The starting design is an antibody Fv that sits against a helical face of a DUF721 domain-containing protein, mainly using the heavy chain's CDR-H3 and the region around the light chain's CDR-L2.

Target: MKLNQQLNLKEVLLAALKSKLNSSDYCALLLYEKWESICGKEISEKTKPKSLYKNVLTVSVENPVLIFELGFIKNEFITKINEFFSSEINGLHLDKTIKIKNIRFVNK

Starting design: VH: EVQLVESGGGLVQPGGSLRLSCAASGFPFSDYSMHWVRQAPGKGLEWVAYISGNGGTTYYADSVKGRFTISADTSKNTAYLQMNSLRAEDTAVYYCAREILGNRNLGFLYWGQGTLVTVSS VL: DIQMTQSPSSLSASVGDRVTITCRASQSIGNKLAWYQQKPGKAPKLLIYSATYLLSGVPSRFSGSRSGTDFTLTISSLQPEDFATYYCQQSKTKPLTFGQGTKVEIK

In silico complex, binder last:
Amino acid sequence: MKLNQQLNLKEVLLAALKSKLNSSDYCALLLYEKWESICGKEISEKTKPKSLYKNVLTVSVENPVLIFELGFIKNEFITKINEFFSSEINGLHLDKTIKIKNIRFVNK
Amino acid sequence: EVQLVESGGGLVQPGGSLRLSCAASGFPFSDYSMHWVRQAPGKGLEWVAYISGNGGTTYYADSVKGRFTISADTSKNTAYLQMNSLRAEDTAVYYCAREILGNRNLGFLYWGQGTLVTVSS
Amino acid sequence: DIQMTQSPSSLSASVGDRVTITCRASQSIGNKLAWYQQKPGKAPKLLIYSATYLLSGVPSRFSGSRSGTDFTLTISSLQPEDFATYYCQQSKTKPLTFGQGTKVEIK
Repeated sequence: MKLNQQLNLKEVLLAALKSKLNSSDYCALLLYEKWESICGKEISEKTKPKSLYKNVLTVSVENPVLIFELGFIKNEFITKINEFFSSEINGLHLDKTIKIKNIRFVNK
Repeated sequence: EVQLVESGGGLVQPGGSLRLSCAASGFPFSDYSMHWVRQAPGKGLEWVAYISGNGGTTYYADSVKGRFTISADTSKNTAYLQMNSLRAEDTAVYYCAREILGNRNLGFLYWGQGTLVTVSS
Repeated sequence: DIQMTQSPSSLSASVGDRVTITCRASQSIGNKLAWYQQKPGKAPKLLIYSATYLLSGVPSRFSGSRSGTDFTLTISSLQPEDFATYYCQQSKTKPLTFGQGTKVEIK
């Protein structure tokens, strides 16, 4: 009982935030929490998802060279993020399909 | 913007030596691995050598192992290929190349213009 | 060492044709395969990485696919600017290796 409650603390916080945030803000939070698993360690150490607005994800990036290079491989991340959203459908953290159309990489 | 500029190519006799340079700009040099890739006239691409960004790890194709040495000088943002005991089959355009995002093994996004090495008597 | 067997060595096609180039790896490389286009006198240009991901800015008529150790580059409707030599390259294990190339000629 007590161990199960401690292991679910993050799930309880996410559920509470789901009910209090609009859909875009909640999706951005979920991406932030899972960022390393989506884009891998090397990229997650140098980038952070910041916001989702009108299906465009804004991602902050450490330096200008990375912004340019990430632009070349943007389609890979759009695919991975949308696959992640699809895998979360039916009640783990999402109750409908959410898709991003584009990513905007910005300097921090 | 990222630029890679090779230099040091030329005509050399068999058994001779030549040092190629790859001057790099537009990125934090020591964070990225550098590669040499060559192409004999009318032939395909052949990977030659690799050096990690910190200079600690090198790899070579079997065809050049023991004869070529890749190195880097981070203070000059320059990679080098020291070619010794040159043979006619080493005749090629030599490119330096850099991968996408350093160590992701995704392929070579940036290439220099190439420098021609001709080994003949 | 991983050998990359590319076919065909050359082909001729008309503008608008669908063109398919294949590469076979001698052992499993997962999705660690890149496709390049090279025009005479120029350095190679990266088109596709990780077998299937089109580099942004590359025309959408290019696509890549994988079935096990067999990899395919497809040009859905050949254009005059697609006259070039195409190379696959495995990026799983050093020494990195290229296919021997496929020369695409436009009639």

Numbering is sequential along each chain; binder residues are marked heavy or light, and all others are the target's. Heavy Arg98 and Arg104 form salt bridges with Glu69 and Glu76, respectively, while nonpolar side chains gather around Phe72 and Ile73. All structures and outcomes here are computed predictions, not measurements.

## Round 1

Light Tyr53 rests against Glu76 and Thr79. After light Y53N, how does binding compare with the start? It is predicted to be worse. No reliable pose emerges, but asparagine may be too small to replace the ring.

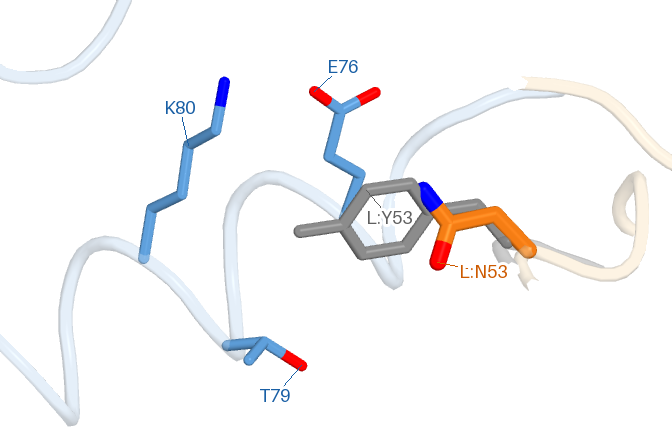
Light Y53N, old side chain gray and new orange, with target Glu76, Thr79 and Lys80 in blue. These views use one predicted model apiece and draw its polar contacts as dashes; the text goes by what most predictions agree on, which may be fewer bonds.

## Round 2

Heavy Leu101 touches Glu69 and Ile73, and framework residue light Tyr49 hydrogen-bonds to Glu76 and Ile73's backbone. How do heavy L101I and light Y49R affect the favourability of binding? It falls sharply in the prediction. Without a trustworthy pose, neither swap can be singled out.

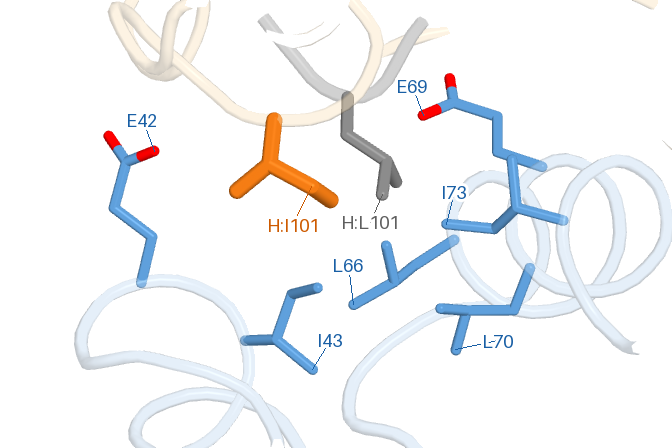
Heavy L101I with target Glu69 and Ile73.

## Round 3

Heavy Leu101 lies against Glu69 and Ile73, while light Leu54 grazes Asn75. Are heavy L101Y and light L54D good or bad for binding? Good, by prediction, and the pair becomes the incumbent.

The tyrosine spans Glu42, Ile43, Leu66 and Glu69, probably covering surface that leucine cannot reach. Light Asp54 makes a backbone hydrogen bond to Asn75, though light Tyr49 loses its bond to Ile73.

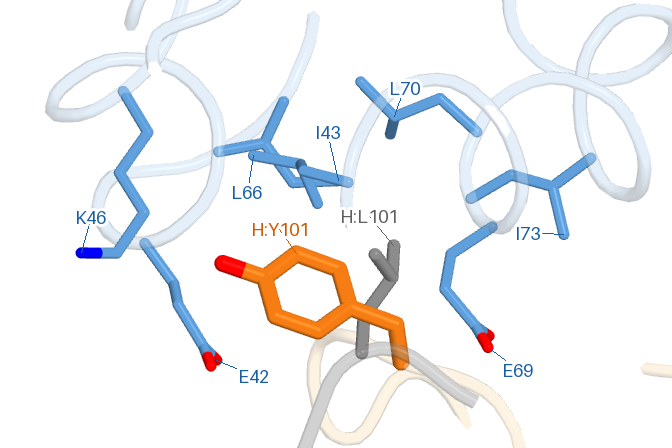
Heavy L101Y with target Glu42, Ile43, Leu66 and Glu69.

## Round 4

Heavy Gly102 only brushes Glu42. Does heavy G102T outperform the incumbent? No, it is predicted to underperform. Threonine hardly reaches Glu42 either, and heavy Pro28 gains contact with Val65, so the contacts leave the loss unexplained. The loop may need glycine's flexibility.

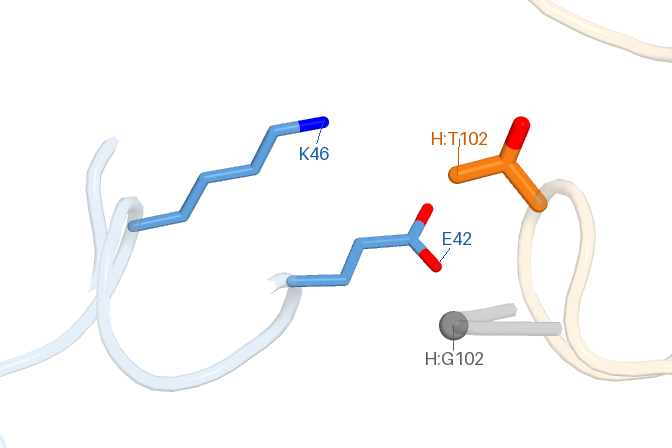
Heavy G102T with target Glu42 and Lys46, the old binder overlaid on the new pose.

## Round 5

Heavy Arg104 pairs with Glu76 and bonds to Cys39's backbone; light Asp54 bonds to Asn75. Do heavy R104K and light D54F make a better or a worse binder? A worse one, as modelled.

The phenylalanine keeps the backbone bond to Asn75, but the lysine merely skims Glu42, which heavy Tyr101 no longer packs against. Losing arginine's multipoint bonding is the likelier cause.

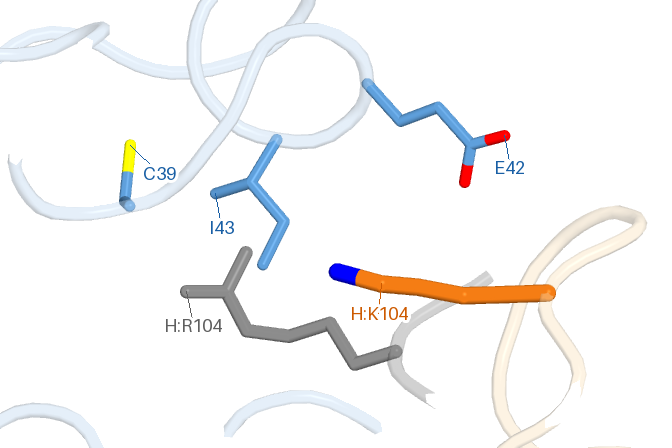
Heavy R104K with target Cys39, Glu42 and Ile43, the old binder overlaid on the new pose.

## Round 6

Heavy Asn103 scarcely meets Glu42; light Ser56 bonds to the backbones of Gly71 and Phe72. After heavy N103A and light S56A, how does binding compare? It is predicted to be comparable, and the incumbent stays. Heavy Ala103 remains peripheral, while light Ala56 keeps the Phe72 contacts and loses the Gly71 bond, which therefore seems dispensable.

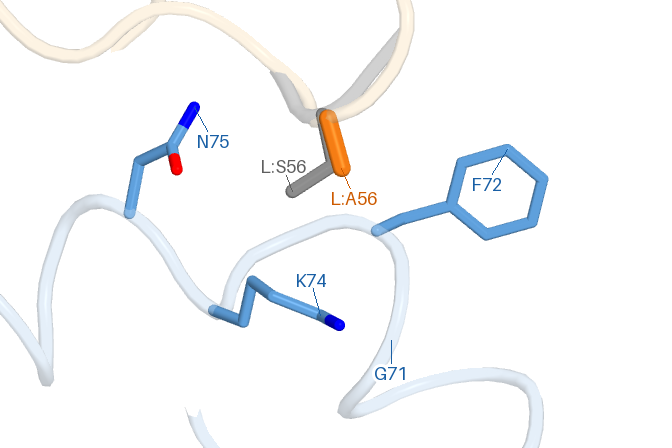
Light S56A with target Gly71 and Phe72.

## Round 7

Heavy Tyr101 covers Glu42, Ile43, Leu66 and Glu69. What does the reversal heavy Y101L do to the favourability of binding? It is computed to go down. Leucine returns to Glu69 and Ile73. This isolates the tyrosine as a contributor in round 3, probably through its broader packing.

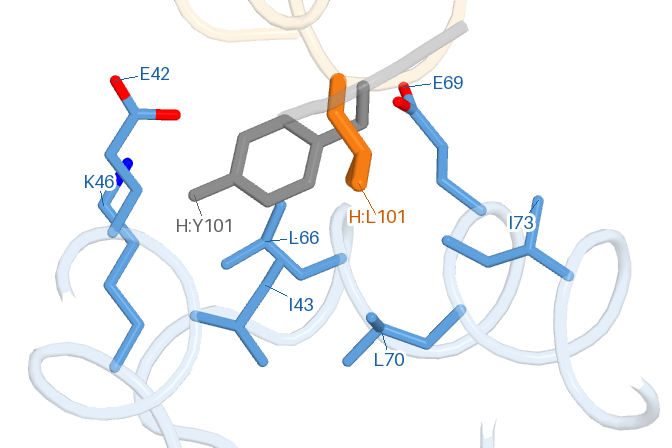
Heavy Y101L with target Ile43, Leu66, Glu69 and Ile73.

## Round 8

Heavy Arg104 holds Cys39 and Glu76, and light Ser56 holds Gly71 and Phe72. Does a variant with heavy R104H and light S56N beat the incumbent? No, its predicted binding is weaker.

Asparagine preserves serine's contacts, but the shorter, mostly neutral histidine finds no lasting partner. That loss apparently outweighs heavy Pro28 meeting Val65 and light Tyr49 regaining its Ile73 bond.

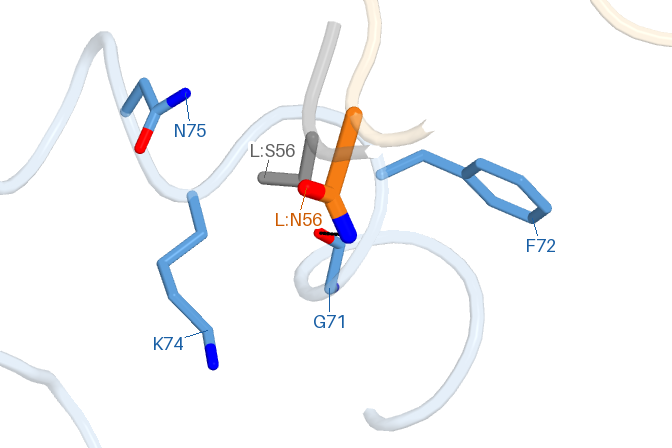
Light S56N with target Gly71 and Phe72.

## Round 9

Heavy Asn103 makes only glancing contact with Glu42. Does heavy N103R give a better or a worse binder? A better one in the prediction, and it becomes the incumbent.

The new arginine takes over the Cys39 backbone bond and Glu76 salt bridge, despite the like charge of nearby Lys80. Heavy Arg104 switches to Glu42. The gain plausibly comes from these neighbours pairing with two acids instead of one.

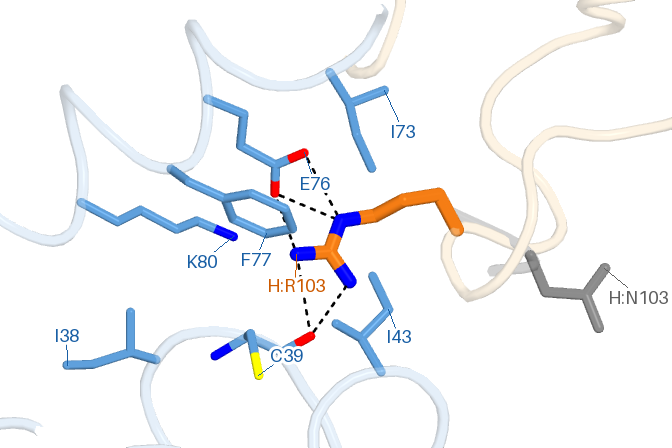
Heavy N103R with target Cys39, Glu76 and Lys80.

## Round 10

Heavy Arg98 pairs with Glu69, and heavy Leu109 leans on Phe72. Are heavy R98N and L109W good or bad for binding? Very bad, by prediction. The pose is uncertain, so lost charge pairing and crowding by tryptophan are only possible explanations.

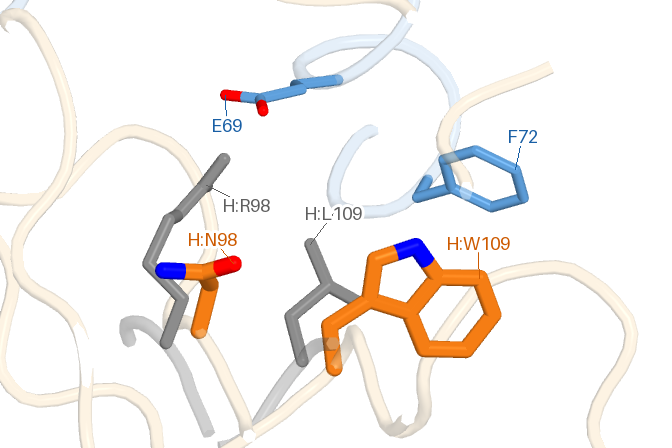
Heavy R98N and L109W with target Glu69 and Phe72.

## Round 11

Light Tyr53 covers Glu76 and Thr79, and light Asp54 bonds to Asn75. Do light Y53L and D54W improve on the incumbent? No, the variant is predicted to bind less well.

Leucine keeps Glu76 but loses Thr79. Tryptophan retains the backbone bond and adds packing against Asn75, and heavy Tyr101 reaches Lys46. Together with round 1, this suggests that light Tyr53's ring matters, though removing the aspartate could also hurt.

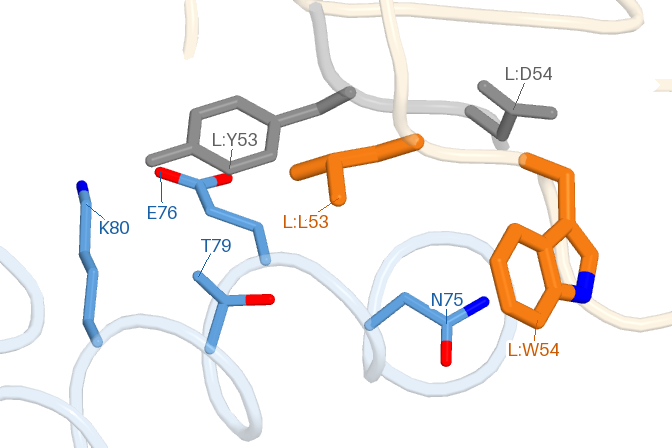
Light Y53L and D54W with target Asn75, Glu76 and Thr79.

## Round 12

Heavy Tyr32, in CDR-H1, hydrogen-bonds to Glu69; heavy Tyr110, in CDR-H3, skims Phe68, Glu69 and Phe72. How do heavy Y32R and Y110W affect the favourability of binding? It is predicted to rise, and both swaps are kept.

Heavy Arg32 takes the Glu69 salt bridge from heavy Arg98. The tryptophan packs against all three residues and hydrogen-bonds to Glu69. Its larger ring probably suits this aromatic patch, but either swap may contribute.

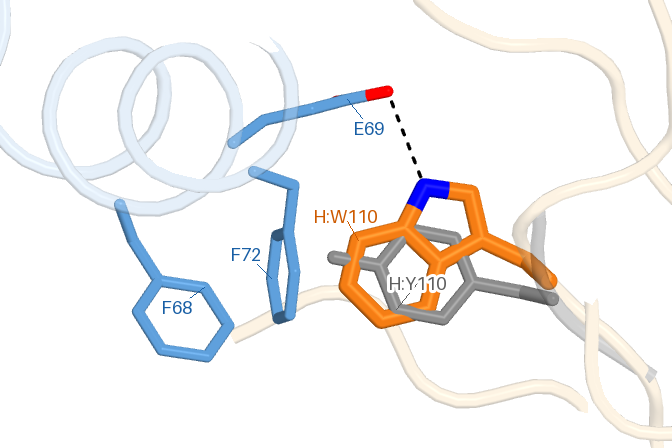
Heavy Y110W with target Phe68, Glu69 and Phe72.

## Round 13

Heavy Tyr101 meets Glu42, Ile43, Leu66 and Glu69, while heavy Trp110 covers Phe68, Glu69 and Phe72. Do heavy Y101L and W110Y make a better or a worse binder? A far worse one, as modelled.

Each replacement holds only Glu69, and heavy Arg103 loses Cys39 and Glu76. The larger rings may both cover the target and brace the loop.

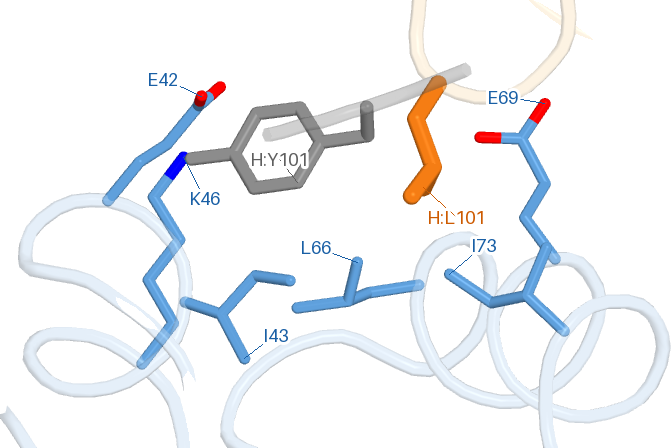
Heavy Y101L with target Glu42, Ile43, Leu66 and Glu69.

## Round 14

Heavy Arg103 engages Cys39, Glu76 and Phe77. After heavy R103I, how does binding compare with the incumbent's? It is predicted to be much worse.

Isoleucine finds Ile43 and a backbone bond to Glu42, while heavy Tyr101 loses its packing against both. Although other contacts shift too, the missing salt bridge and Cys39 bond probably explain much of the drop.

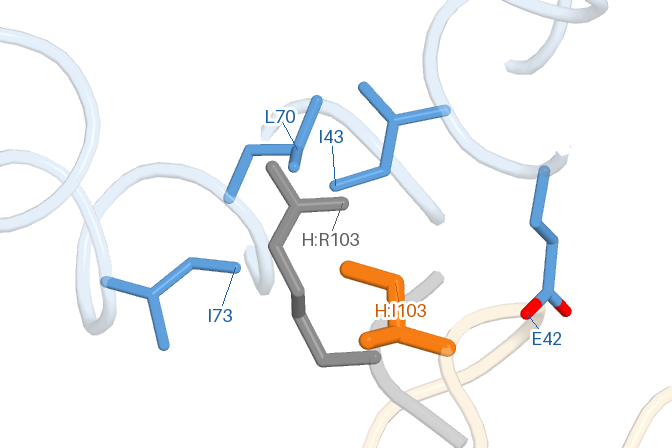
Heavy R103I with target Glu42 and Ile43, the old binder overlaid on the new pose.

## Round 15

Heavy Phe27, in CDR-H1, rests on Asn63, Val65 and Leu66; light Tyr49 lies against Ile73 and bonds to Glu76. Are heavy F27K and light Y49N good or bad for binding? The prediction is very bad.

Lysine makes no stable contact, asparagine hardly reaches Ile73 or Glu76, and heavy Arg103 loses packing against Glu76 and Phe77. Removing either ring could be responsible.

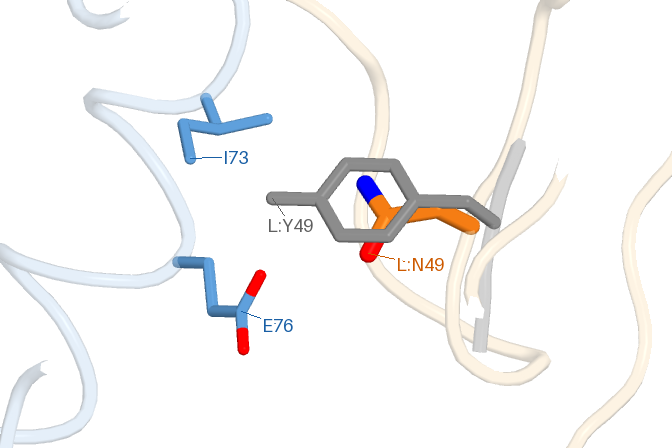
Light Y49N with target Ile73 and Glu76.

## What the target wants

The best design carries heavy Y32R, L101Y, N103R and Y110W with light L54D. Its predicted binding is far better than the start's, with moderate confidence in the modelled interface.

Final design: VH: EVQLVESGGGLVQPGGSLRLSCAASGFPFSDRSMHWVRQAPGKGLEWVAYISGNGGTTYYADSVKGRFTISADTSKNTAYLQMNSLRAEDTAVYYCAREIYGRRNLGFLWWGQGTLVTVSS VL: DIQMTQSPSSLSASVGDRVTITCRASQSIGNKLAWYQQKPGKAPKLLIYSATYDLSGVPSRFSGSRSGTDFTLTISSLQPEDFATYYCQQSKTKPLTFGQGTKVEIK

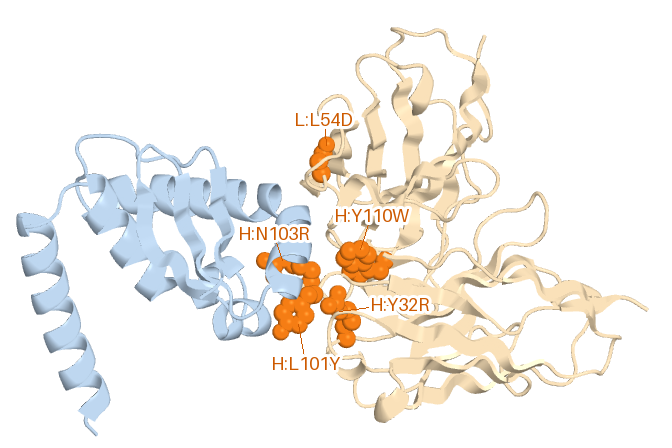
The final complex, target pale blue and binder pale orange, with side chains changed from the start as orange spheres.

The predictions favour arginines facing the target's acids and broad rings against its helices. Single swaps give the clearest support to heavy Tyr101, over Ile43 and Leu66, and heavy Arg103, at Glu76 and Cys39. Heavy Arg32 at Glu69 and heavy Trp110 at Phe68 and Phe72 are supported as a pair, while heavy Arg104 supplies a partner for Glu42.

They also favour keeping flexible heavy Gly102 and aromatic light Tyr53 and, less directly, heavy Phe27, heavy Leu109 and light Tyr49. Light positions 54 and 56 keep their backbone bonds across different side chains, so their identity may matter less. The changes to avoid, on these predictions, are shrinking the contacting rings, replacing the CDR-H3 arginines and adding bulk at heavy Gly102.